The surface this binder covers on a YdhG-like domain-containing protein from Rhodobacterales is built mostly from strands and loops, with tyrosines and methionines lying among positively charged side chains. The binder is a helical miniprotein of 84 residues. All structures and binding outcomes here are computed, and none has been tested by experiment.

Target sequence: MSENKTQPTDEEVAAFLATVEHPTRRADALSLDTLFREVTGWRPRMWGPSIVGYGSYRYTYDSGRSGEMCATGFSPRKANLSIYIMPGYADFGDILADLGKHRLGKACLYVNKLADIDRAVLKRLIRAGLDDLAARWPVAPS

Starting binder: SKKERIIAKLKELREVLEALKEHSGDKELAKKARARFDDTLAGARKIGMSLLEYIPEFAALDAVDDDEFREAAIGIIDRILAAQ

In silico complex, binder last:
Amino acid sequence: MSENKTQPTDEEVAAFLATVEHPTRRADALSLDTLFREVTGWRPRMWGPSIVGYGSYRYTYDSGRSGEMCATGFSPRKANLSIYIMPGYADFGDILADLGKHRLGKACLYVNKLADIDRAVLKRLIRAGLDDLAARWPVAPS
Amino acid sequence: SKKERIIAKLKELREVLEALKEHSGDKELAKKARARFDDTLAGARKIGMSLLEYIPEFAALDAVDDDEFREAAIGIIDRILAAQ
């Protein structure tokens, strides 16, 4: 559902991205926002101090533990970029093999700069991650 | 073994996180604890420890303040250790 009213989350994201001091990282972050909007069709919001997130999902475990998190997103860090491909439940090894230079983290991957990776492959990875996540838990657009 | 080293790191980190309760507001200690948590669990995933059920919680920790991180991270570590 499109929201026609002013969305302070968009303004908060734009303000946050403007504070990224490293010129290459700031340019990369702006490019990532464009890329994520393109792939998802969603608008971003801030999740905590530095995560620019698109959509959301609500997880619930058998224990009754529950929570909410962005369905996908990125964070411009001091030394690199974090890209959140949330589910990690599917084997994305074939997509990752074509991506370019990256490192895997606990819930994200790290890239030093966008020039190190293939953007078309990144779009495939984002889509694959969203499809996998939606197969497991409800995903809401933003 | 590699798994035993990860478990030992989690136990040590749990104690560090408990001690951080006495140092609420110390951003450098919290930053170091977050980095150790990230590195240890990324290492656990690399060696094939089954942590898939925790992925949403790992991502959520990046979005919470240091006090919430500490409490949530301790809980996650406890559940991981109990499953071993």
């Amino acid at each position: 559902m499109s929201e026609n009213k002013t969305q302070p989350t968009d303004e908060e994201v734009a303000a946050f991205l403007a504070t990224v001091e490293h010129p290459t990282r700031r340019a990369d972050a702006l490019s990532l926002d464009t890329l994520f909007r393109e792939v998802t069709g969603w608008r971003p919001r801030m999740w905590g101090p530095s995560i620019v997130g698109y959509g959301s999902y609500r997880y619930t475990y058998d224990s009754g533990r529950s929570g909410e998190m962005c369905a996908t997103g990125f964070s411009p860090r001091k030394a690199n970029l974090s890209i959140y491909i949330m589910p990690g439940y599917a084997d994305f090894g074939d997509i990752l093999a074509d991506l370019g230079k990256h490192r895997l983290g606990k819930a994200c991957l790290y890239v030093n700069k966008l020039a190190d990776i293939d953007r078309a492959v990144l779009k495939r990875l984002i889509r694959a991650g969203l499809d996998d996540l939606a197969a497991r838990w409800p995903v809401a657009p933003s | 073994s590699k798994k035993e080293r990860i478990i030992a790191k989690l136990k040590e980190l749990r104690e560090v996180l408990e001690a951080l309760k006495e140092h609420s507001g110390d951003k450098e200690l919290a930053k170091k604890a977050r980095a150790r948590f990230d590195d240890t669990l990324a290492g656990a995933r690399k060696i094939g420890m089954s942590l898939l059920e925790y992925i949403p919680e790992f991502a959520a920790l990046d979005a919470v303040d240091d006090d919430e991180f500490r409490e949530a991270a301790i809980g996650i570590i406890d559940r991981i250790l109990a499953a071993q």

Each candidate carries mutations in the binder and is compared with the parent, the best design up to that point.

What does Leu41Arg/Ala59Gly do to the starting design? Predicted binding is greatly reduced. In the parent, Leu41 of helix 2 grazes target Lys106, while Ala59 of helix 3 rests on target Met69 and Met86. The candidate cannot be placed reliably on the target. Arginine may repel the lysine, and glycine may cost both packing and helix stability, but their effects cannot be separated.

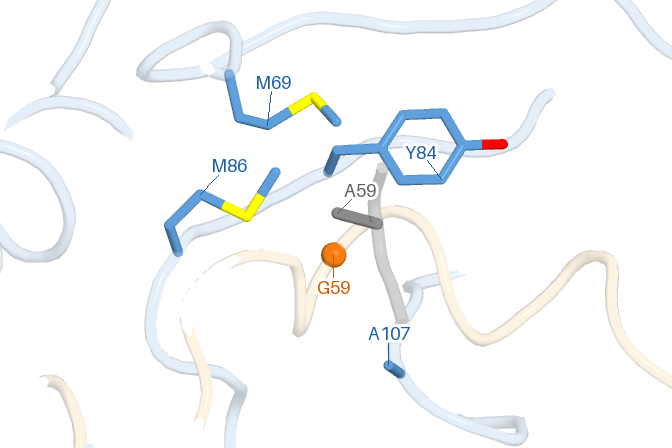
Ala59Gly near target Met69, Tyr84 and Met86, with the old side chain gray, the new one orange and target residues blue. Dashes in these pictures mark polar contacts in a single prediction; the discussion ignores those that don't recur across predictions.

How does Glu53Asp/Phe58Tyr fare? It reduces predicted binding. The parent's Glu53 hydrogen-bonds through its backbone to target Tyr61, and its Phe58 lies against target Lys106. Both mutations are conservative, yet the binding geometry becomes uncertain, and the contacts do not explain why.

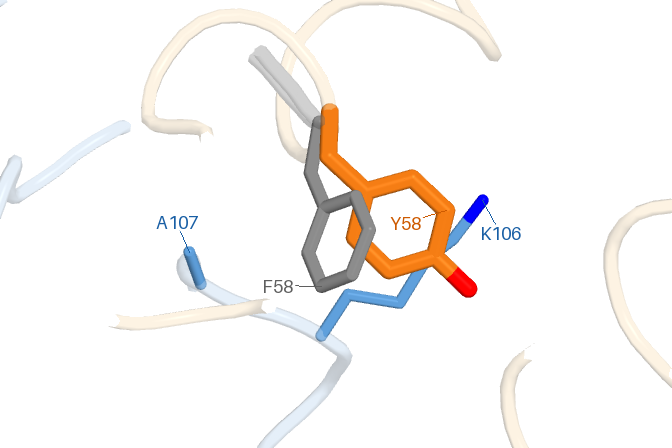
Phe58Tyr beside target Lys106 and Ala107.

What follows from Asp62Tyr/Arg79Gln? Predicted binding is sharply reduced, and no dependable complex emerges. Binder Asp62 normally forms salt bridges with target Arg77 and Lys106 and a hydrogen bond with target Tyr84. Losing that carboxylate probably outweighs any relief from removing the binder's positive charge at 79, close to target Arg65.

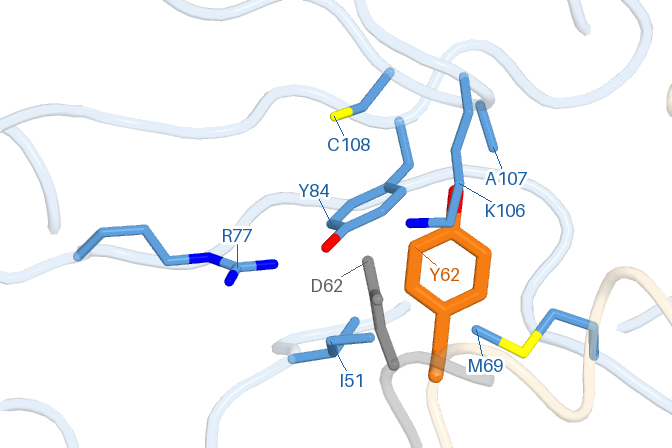
Asp62Tyr laid onto the parent's pose, among target Arg77, Tyr84 and Lys106.

What about Phe58Tyr/Ala60Arg? This pair greatly reduces predicted binding and leaves the placement unresolved. The parent's Ala60 only brushes target Met69, so arginine adds bulk and charge at the edge of a nonpolar contact. Both candidates with Tyr58 fall behind, which casts suspicion on its hydroxyl, though neither isolates it.

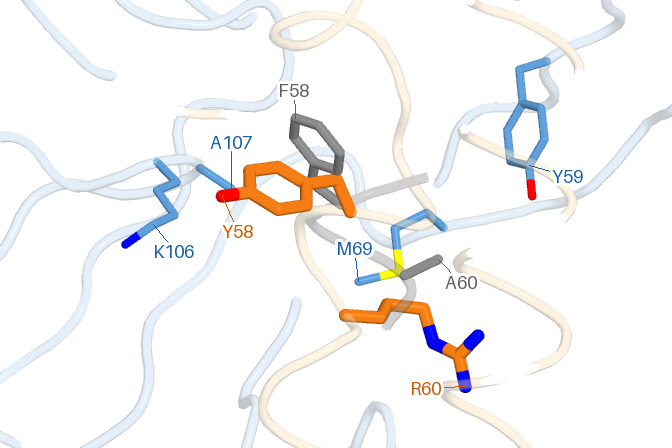
Phe58Tyr/Ala60Arg with target Tyr59, Met69, Lys106 and Ala107.

How does Leu10Glu/Arg34Glu compare? Predicted binding is reduced, with no trustworthy model of the complex. Neither binder position touches the target consistently, so lost contacts offer no explanation. Putting a charge in place of a helix 1 leucine might disturb the binder's own fold.

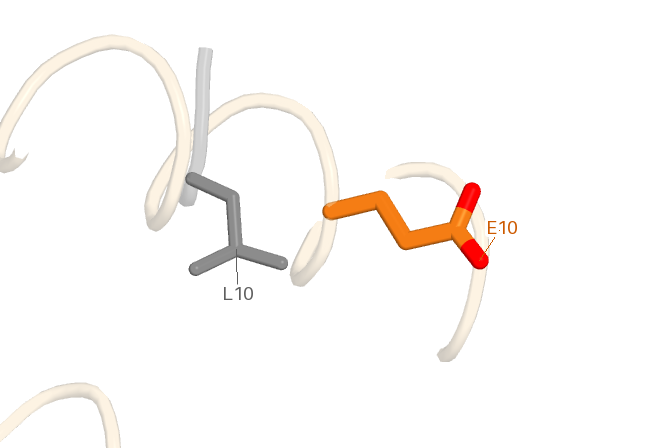
Leu10Glu on the parent's pose, with no target residue near enough to draw.

What happens with Ala59Leu? Predicted binding is greatly improved, and this candidate becomes the parent. Where alanine meets target Met69 and Met86, leucine reaches Ile51, Met69, Tyr84 and Ala107, apparently filling a hydrophobic hollow too large for a methyl group. Binder Leu41 also settles against target Lys106, and binder Leu52 against target Met86. Target Arg65 loses both its salt bridge to binder Glu57 and its close approach to the like-charged binder Arg79.

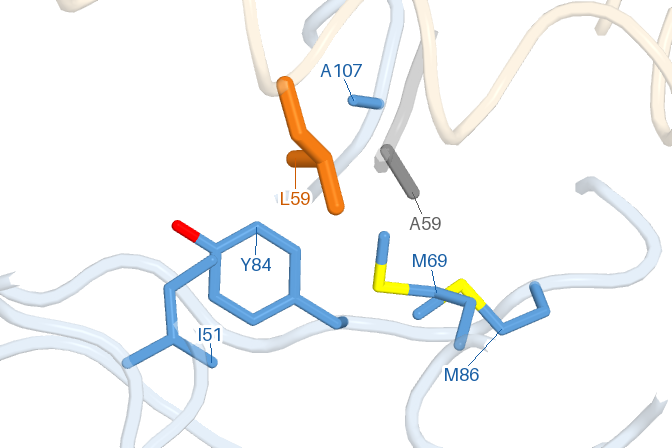
Ala59Leu among target Ile51, Met69, Tyr84, Met86 and Ala107.

Where does Leu41Tyr leave the design? Its predicted binding is much reduced. The parent's leucine leans on target Lys106, whose long hydrocarbon stem suits a nonpolar neighbour. A rigid ring may not fit there, although the complex is too uncertain to show a clash.

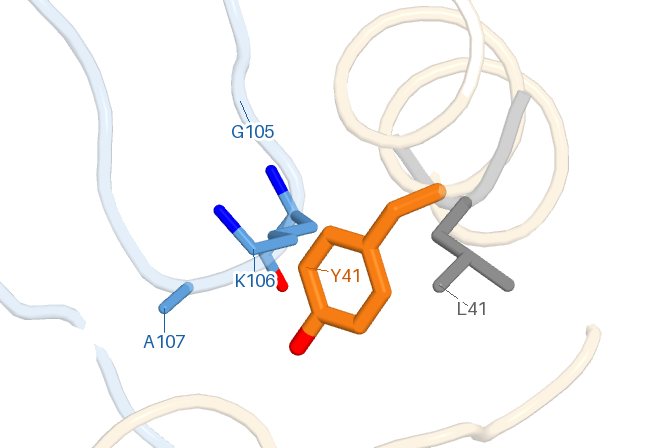
Leu41Tyr overlaid on the parent's pose, beside target Gly105, Lys106 and Ala107.

What is the effect of Asp38His? It strongly reduces predicted binding, leaving no reliable pose. The parent's Asp38 forms salt bridges with target Arg103 and Lys106 and hydrogen-bonds to target Tyr110 and the Lys106 backbone. Histidine, larger and mostly neutral, is unlikely to sustain this network.

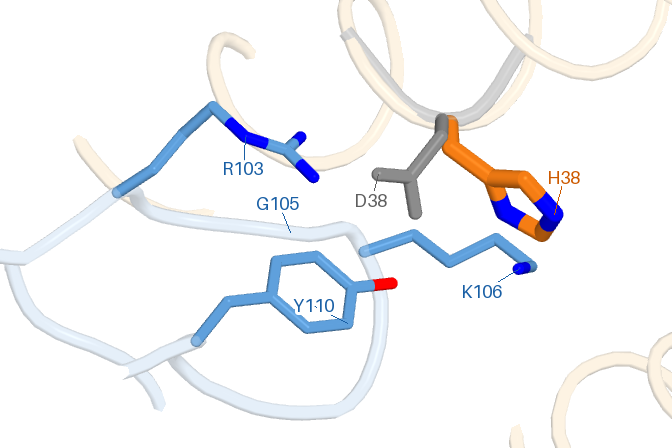
Asp38His on the parent's pose, facing target Arg103, Lys106 and Tyr110.

How does Glu57Phe/Leu59Tyr turn out? Predicted binding is heavily reduced, and the docking is uncertain. In the parent, Glu57 lies against target Tyr61 and Leu59 occupies the hydrophobic hollow. Tyrosine may be too long or polar for that space, though the phenylalanine could also contribute.

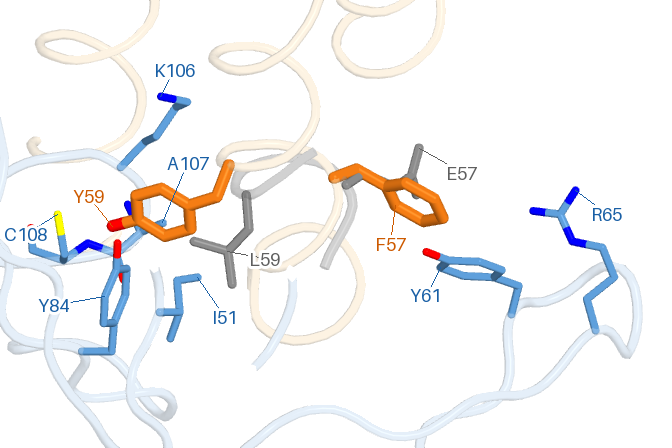
Glu57Phe/Leu59Tyr laid onto the parent's pose, with target Ile51, Tyr61, Arg65 and Tyr84.

And Leu59Arg? The reduction in predicted binding is large, with no well-defined complex. Leucine's partners, target Ile51, Met69, Tyr84 and Ala107, present a largely nonpolar surface. Arginine would probably have to shed water there without a countercharge to compensate.

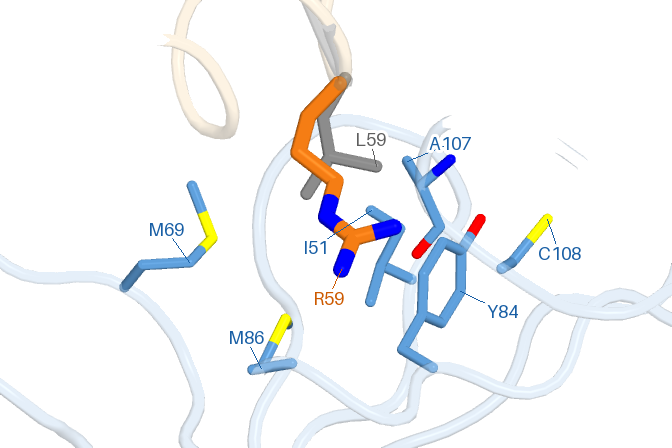
Leu59Arg on the parent's pose, near target Ile51, Met69, Tyr84 and Met86.

What comes of Ala42Gln/Glu53Thr? Together they greatly reduce predicted binding and leave the binder's position in doubt. The parent's Ala42 sits against target Leu104 and Gly105, while its Glu53 skims target Tyr61 and Trp137. Glutamine might crowd the target loop, or threonine, a poorer helix former, might unsettle helix 3.

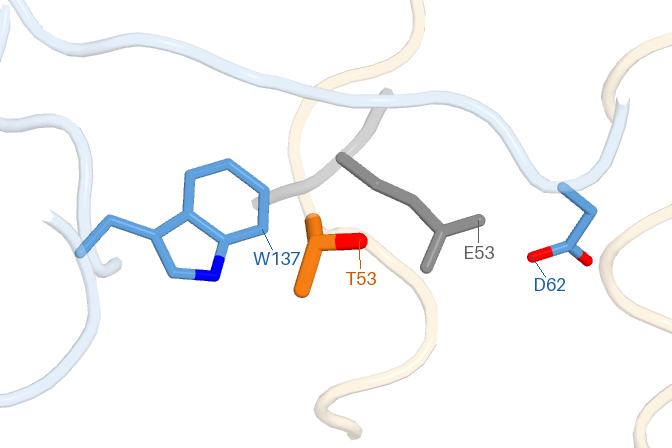
Glu53Thr overlaid on the parent's pose, near target Asp62 and Trp137.

How does the design respond to Leu52Arg/Glu57His? Predicted binding is severely reduced, with no convincing placement. The parent's Leu52 nestles among target Tyr57, Met86, Leu133, Arg136 and Trp137. Arginine would bring charge into a mostly hydrophobic patch, next to another arginine. That is a plausible cause, but histidine also replaces a residue touching target Tyr61.

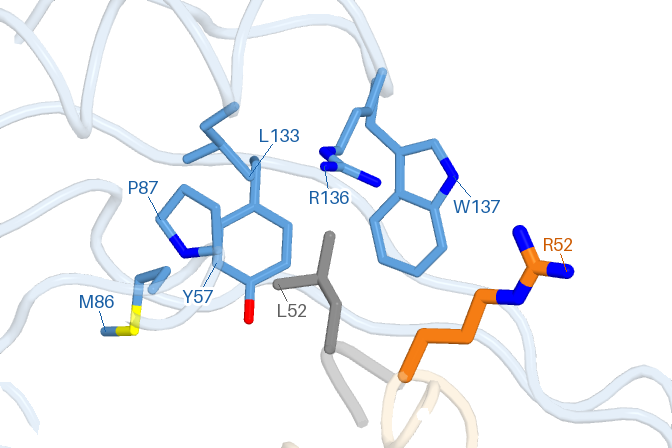
Leu52Arg on the parent's pose, among target Tyr57, Met86, Leu133, Arg136 and Trp137.

What does Leu41His/Leu59Arg give? It gives greatly reduced predicted binding and an unreliable complex. Polar side chains replace the leucines that contact target Lys106 and the hollow. Since Leu59Arg alone already causes a large drop, little can be concluded about the histidine.

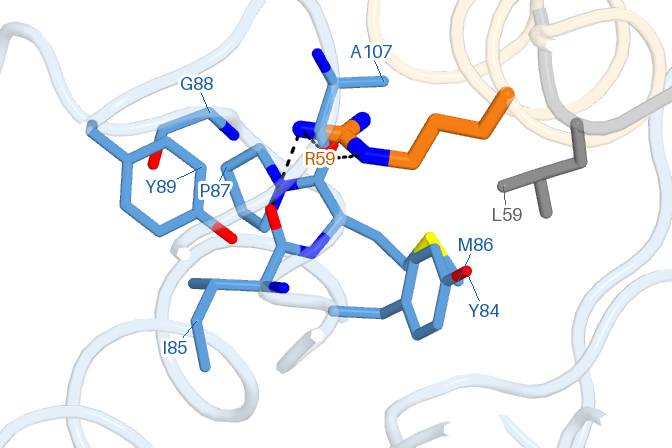
Leu59Arg with target Tyr84, Met86, Tyr89 and Ala107.

Where does Lys46Arg/Asp62His stand? Predicted binding is far below the parent's, and the pose is unresolved. Binder position 46, which touches target Leu104, keeps its charge. Position 62 loses the carboxylate that pairs with target Arg77 and Lys106, the likelier cause given the similar result with Asp62Tyr/Arg79Gln.

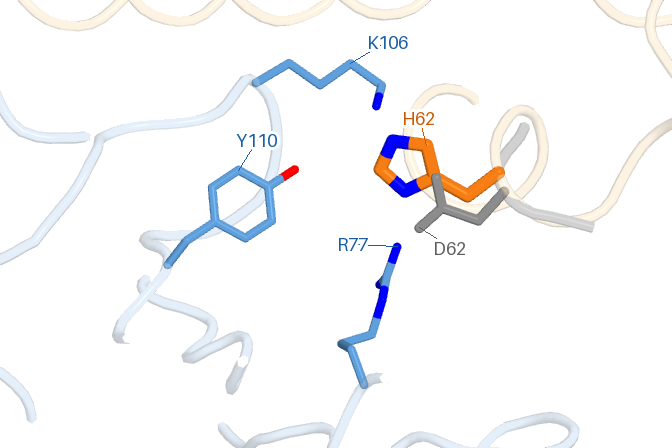
Asp62His laid onto the parent's pose, by target Arg77, Lys106 and Tyr110.

What does Ala42Lys change? It reduces predicted binding. Lysine keeps alanine's contacts with target Leu104 and Gly105, and binder Leu52 gains a backbone hydrogen bond to target Tyr57. However, binder Asp38 loses its salt bridge to target Arg103, its contact with Gly105 and its hydrogen bond to the Lys106 backbone. A long, positive side chain one helical turn away seems to disrupt the aspartate's hold.

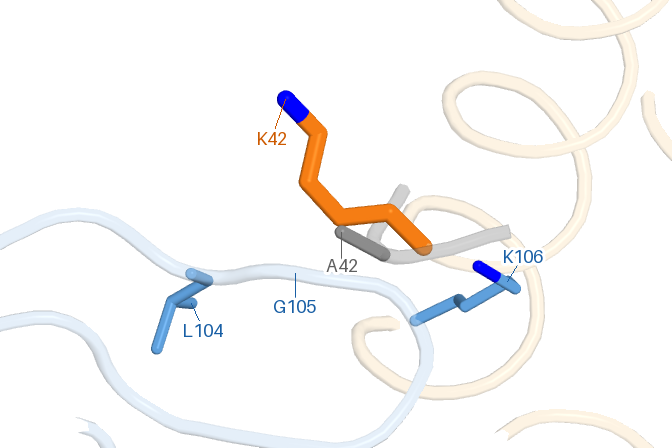
Ala42Lys against target Leu104, Gly105 and Lys106.

How does Lys46Met/Ser50Asp perform? Predicted binding is improved, and both mutations are carried forward. Methionine keeps lysine's contact with target Leu104 while shedding a charge. In the binder's loop, Ser50 has no lasting target partner, whereas Asp50 forms a salt bridge with target Arg136. Either mutation could account for the gain, which comes despite a lost salt bridge between binder Asp39 and target Arg103.

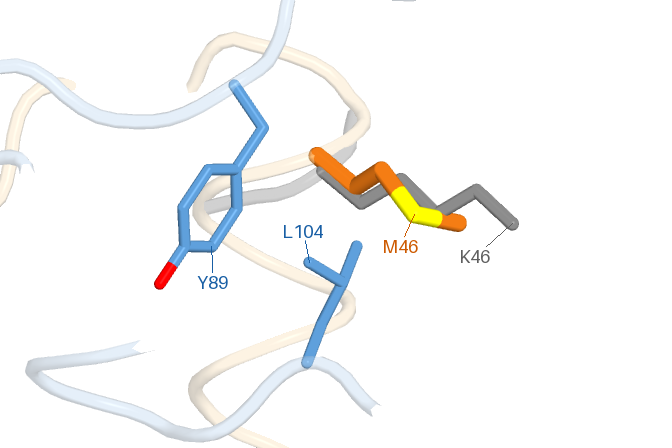
Lys46Met beside target Tyr89 and Leu104.

What results from Leu59Ile/Ala63Tyr? The pair improves predicted binding, giving a new parent. Isoleucine retains contact with target Met69 and Tyr84 but gives up Ala107. Where Ala63 makes no consistent contact, tyrosine lies against target Pro49 and hydrogen-bonds to target Ser50 and Arg77. This wider footprint may explain the gain, though neither mutation is tested alone.

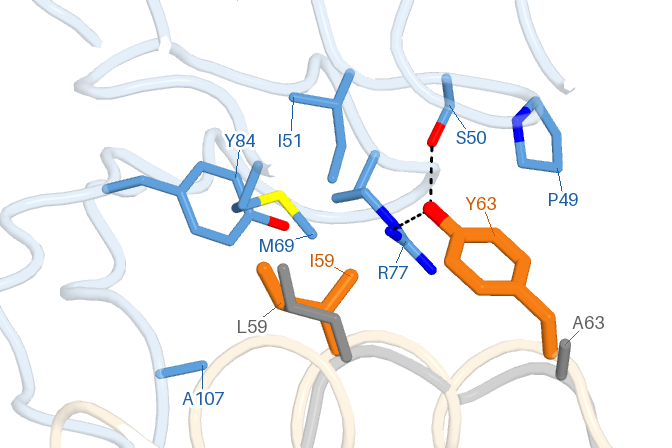
Leu59Ile/Ala63Tyr with target Pro49, Ser50, Met69, Arg77 and Tyr84.

What happens with Met46Tyr/Glu57Leu? Predicted binding is greatly reduced, and no dependable pose remains. The parent's Met46 touches target Tyr89 and Leu104, where a stiff ring may fit less easily than a flexible chain. Its Glu57 lightly contacts target Tyr61 and Arg65, so losing that negative charge could matter too.

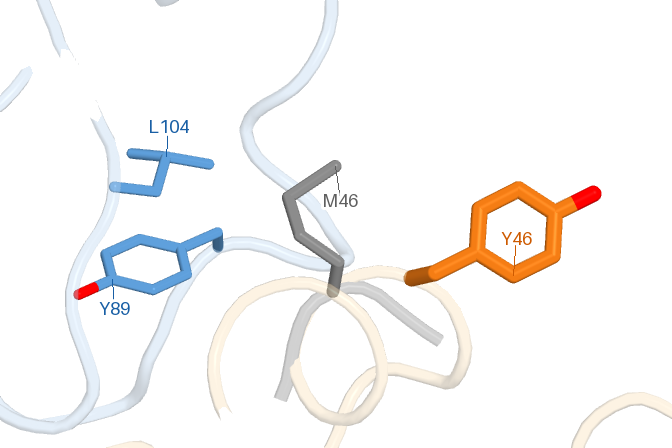
Met46Tyr overlaid on the parent's pose, beside target Tyr89 and Leu104.

Which design is best overall? It is the starting binder with Lys46Met/Ser50Asp/Ala59Ile/Ala63Tyr, which has greatly improved predicted binding and a confidently modelled interface.

Its sequence: SKKERIIAKLKELREVLEALKEHSGDKELAKKARARFDDTLAGARMIGMDLLEYIPEFIALDYVDDDEFREAAIGIIDRILAAQ

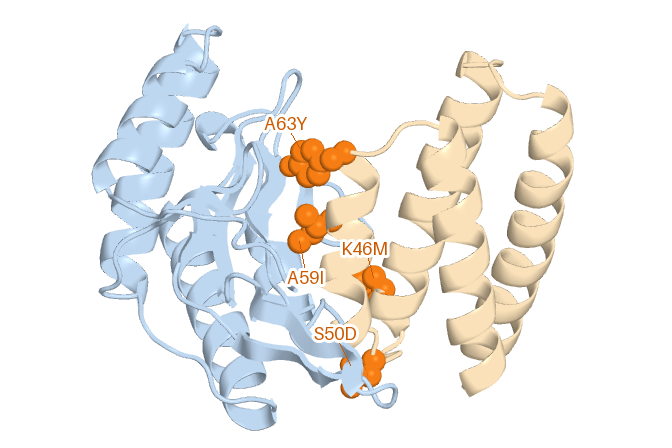
The whole final complex, with the target pale blue, the binder pale orange and side chains that differ from the start as orange spheres.

What does this target want from a binder? The predictions favor a medium-sized aliphatic side chain at binder position 59, against target Met69 and Tyr84. Leucine has the clearest support, and isoleucine serves alongside Tyr63. Around it they favor nonpolar packing from binder Leu41, Met46 and Leu52, with a small alanine at 42. Binder Phe37, Ile55, Pro56 and Phe58 add further packing, and binder Arg45 hydrogen-bonds to the target backbone.

They also favor acids facing the target's positive charges: aspartates at 38 and 62 for target Lys106, and at 50 for target Arg136. Tyrosine at 63 extends the interface to target Pro49, Ser50 and Arg77. The evidence for positions 46, 50, 52, 58, 62 and 63 comes from paired mutations and is less certain.

The predictions argue against arginine at 59, tyrosine at 41, lysine at 42 and histidine at 38. More tentatively, they disfavor glycine or tyrosine at 59, tyrosine at 46 or 58, a positive charge at 52 and removing the acid at 62.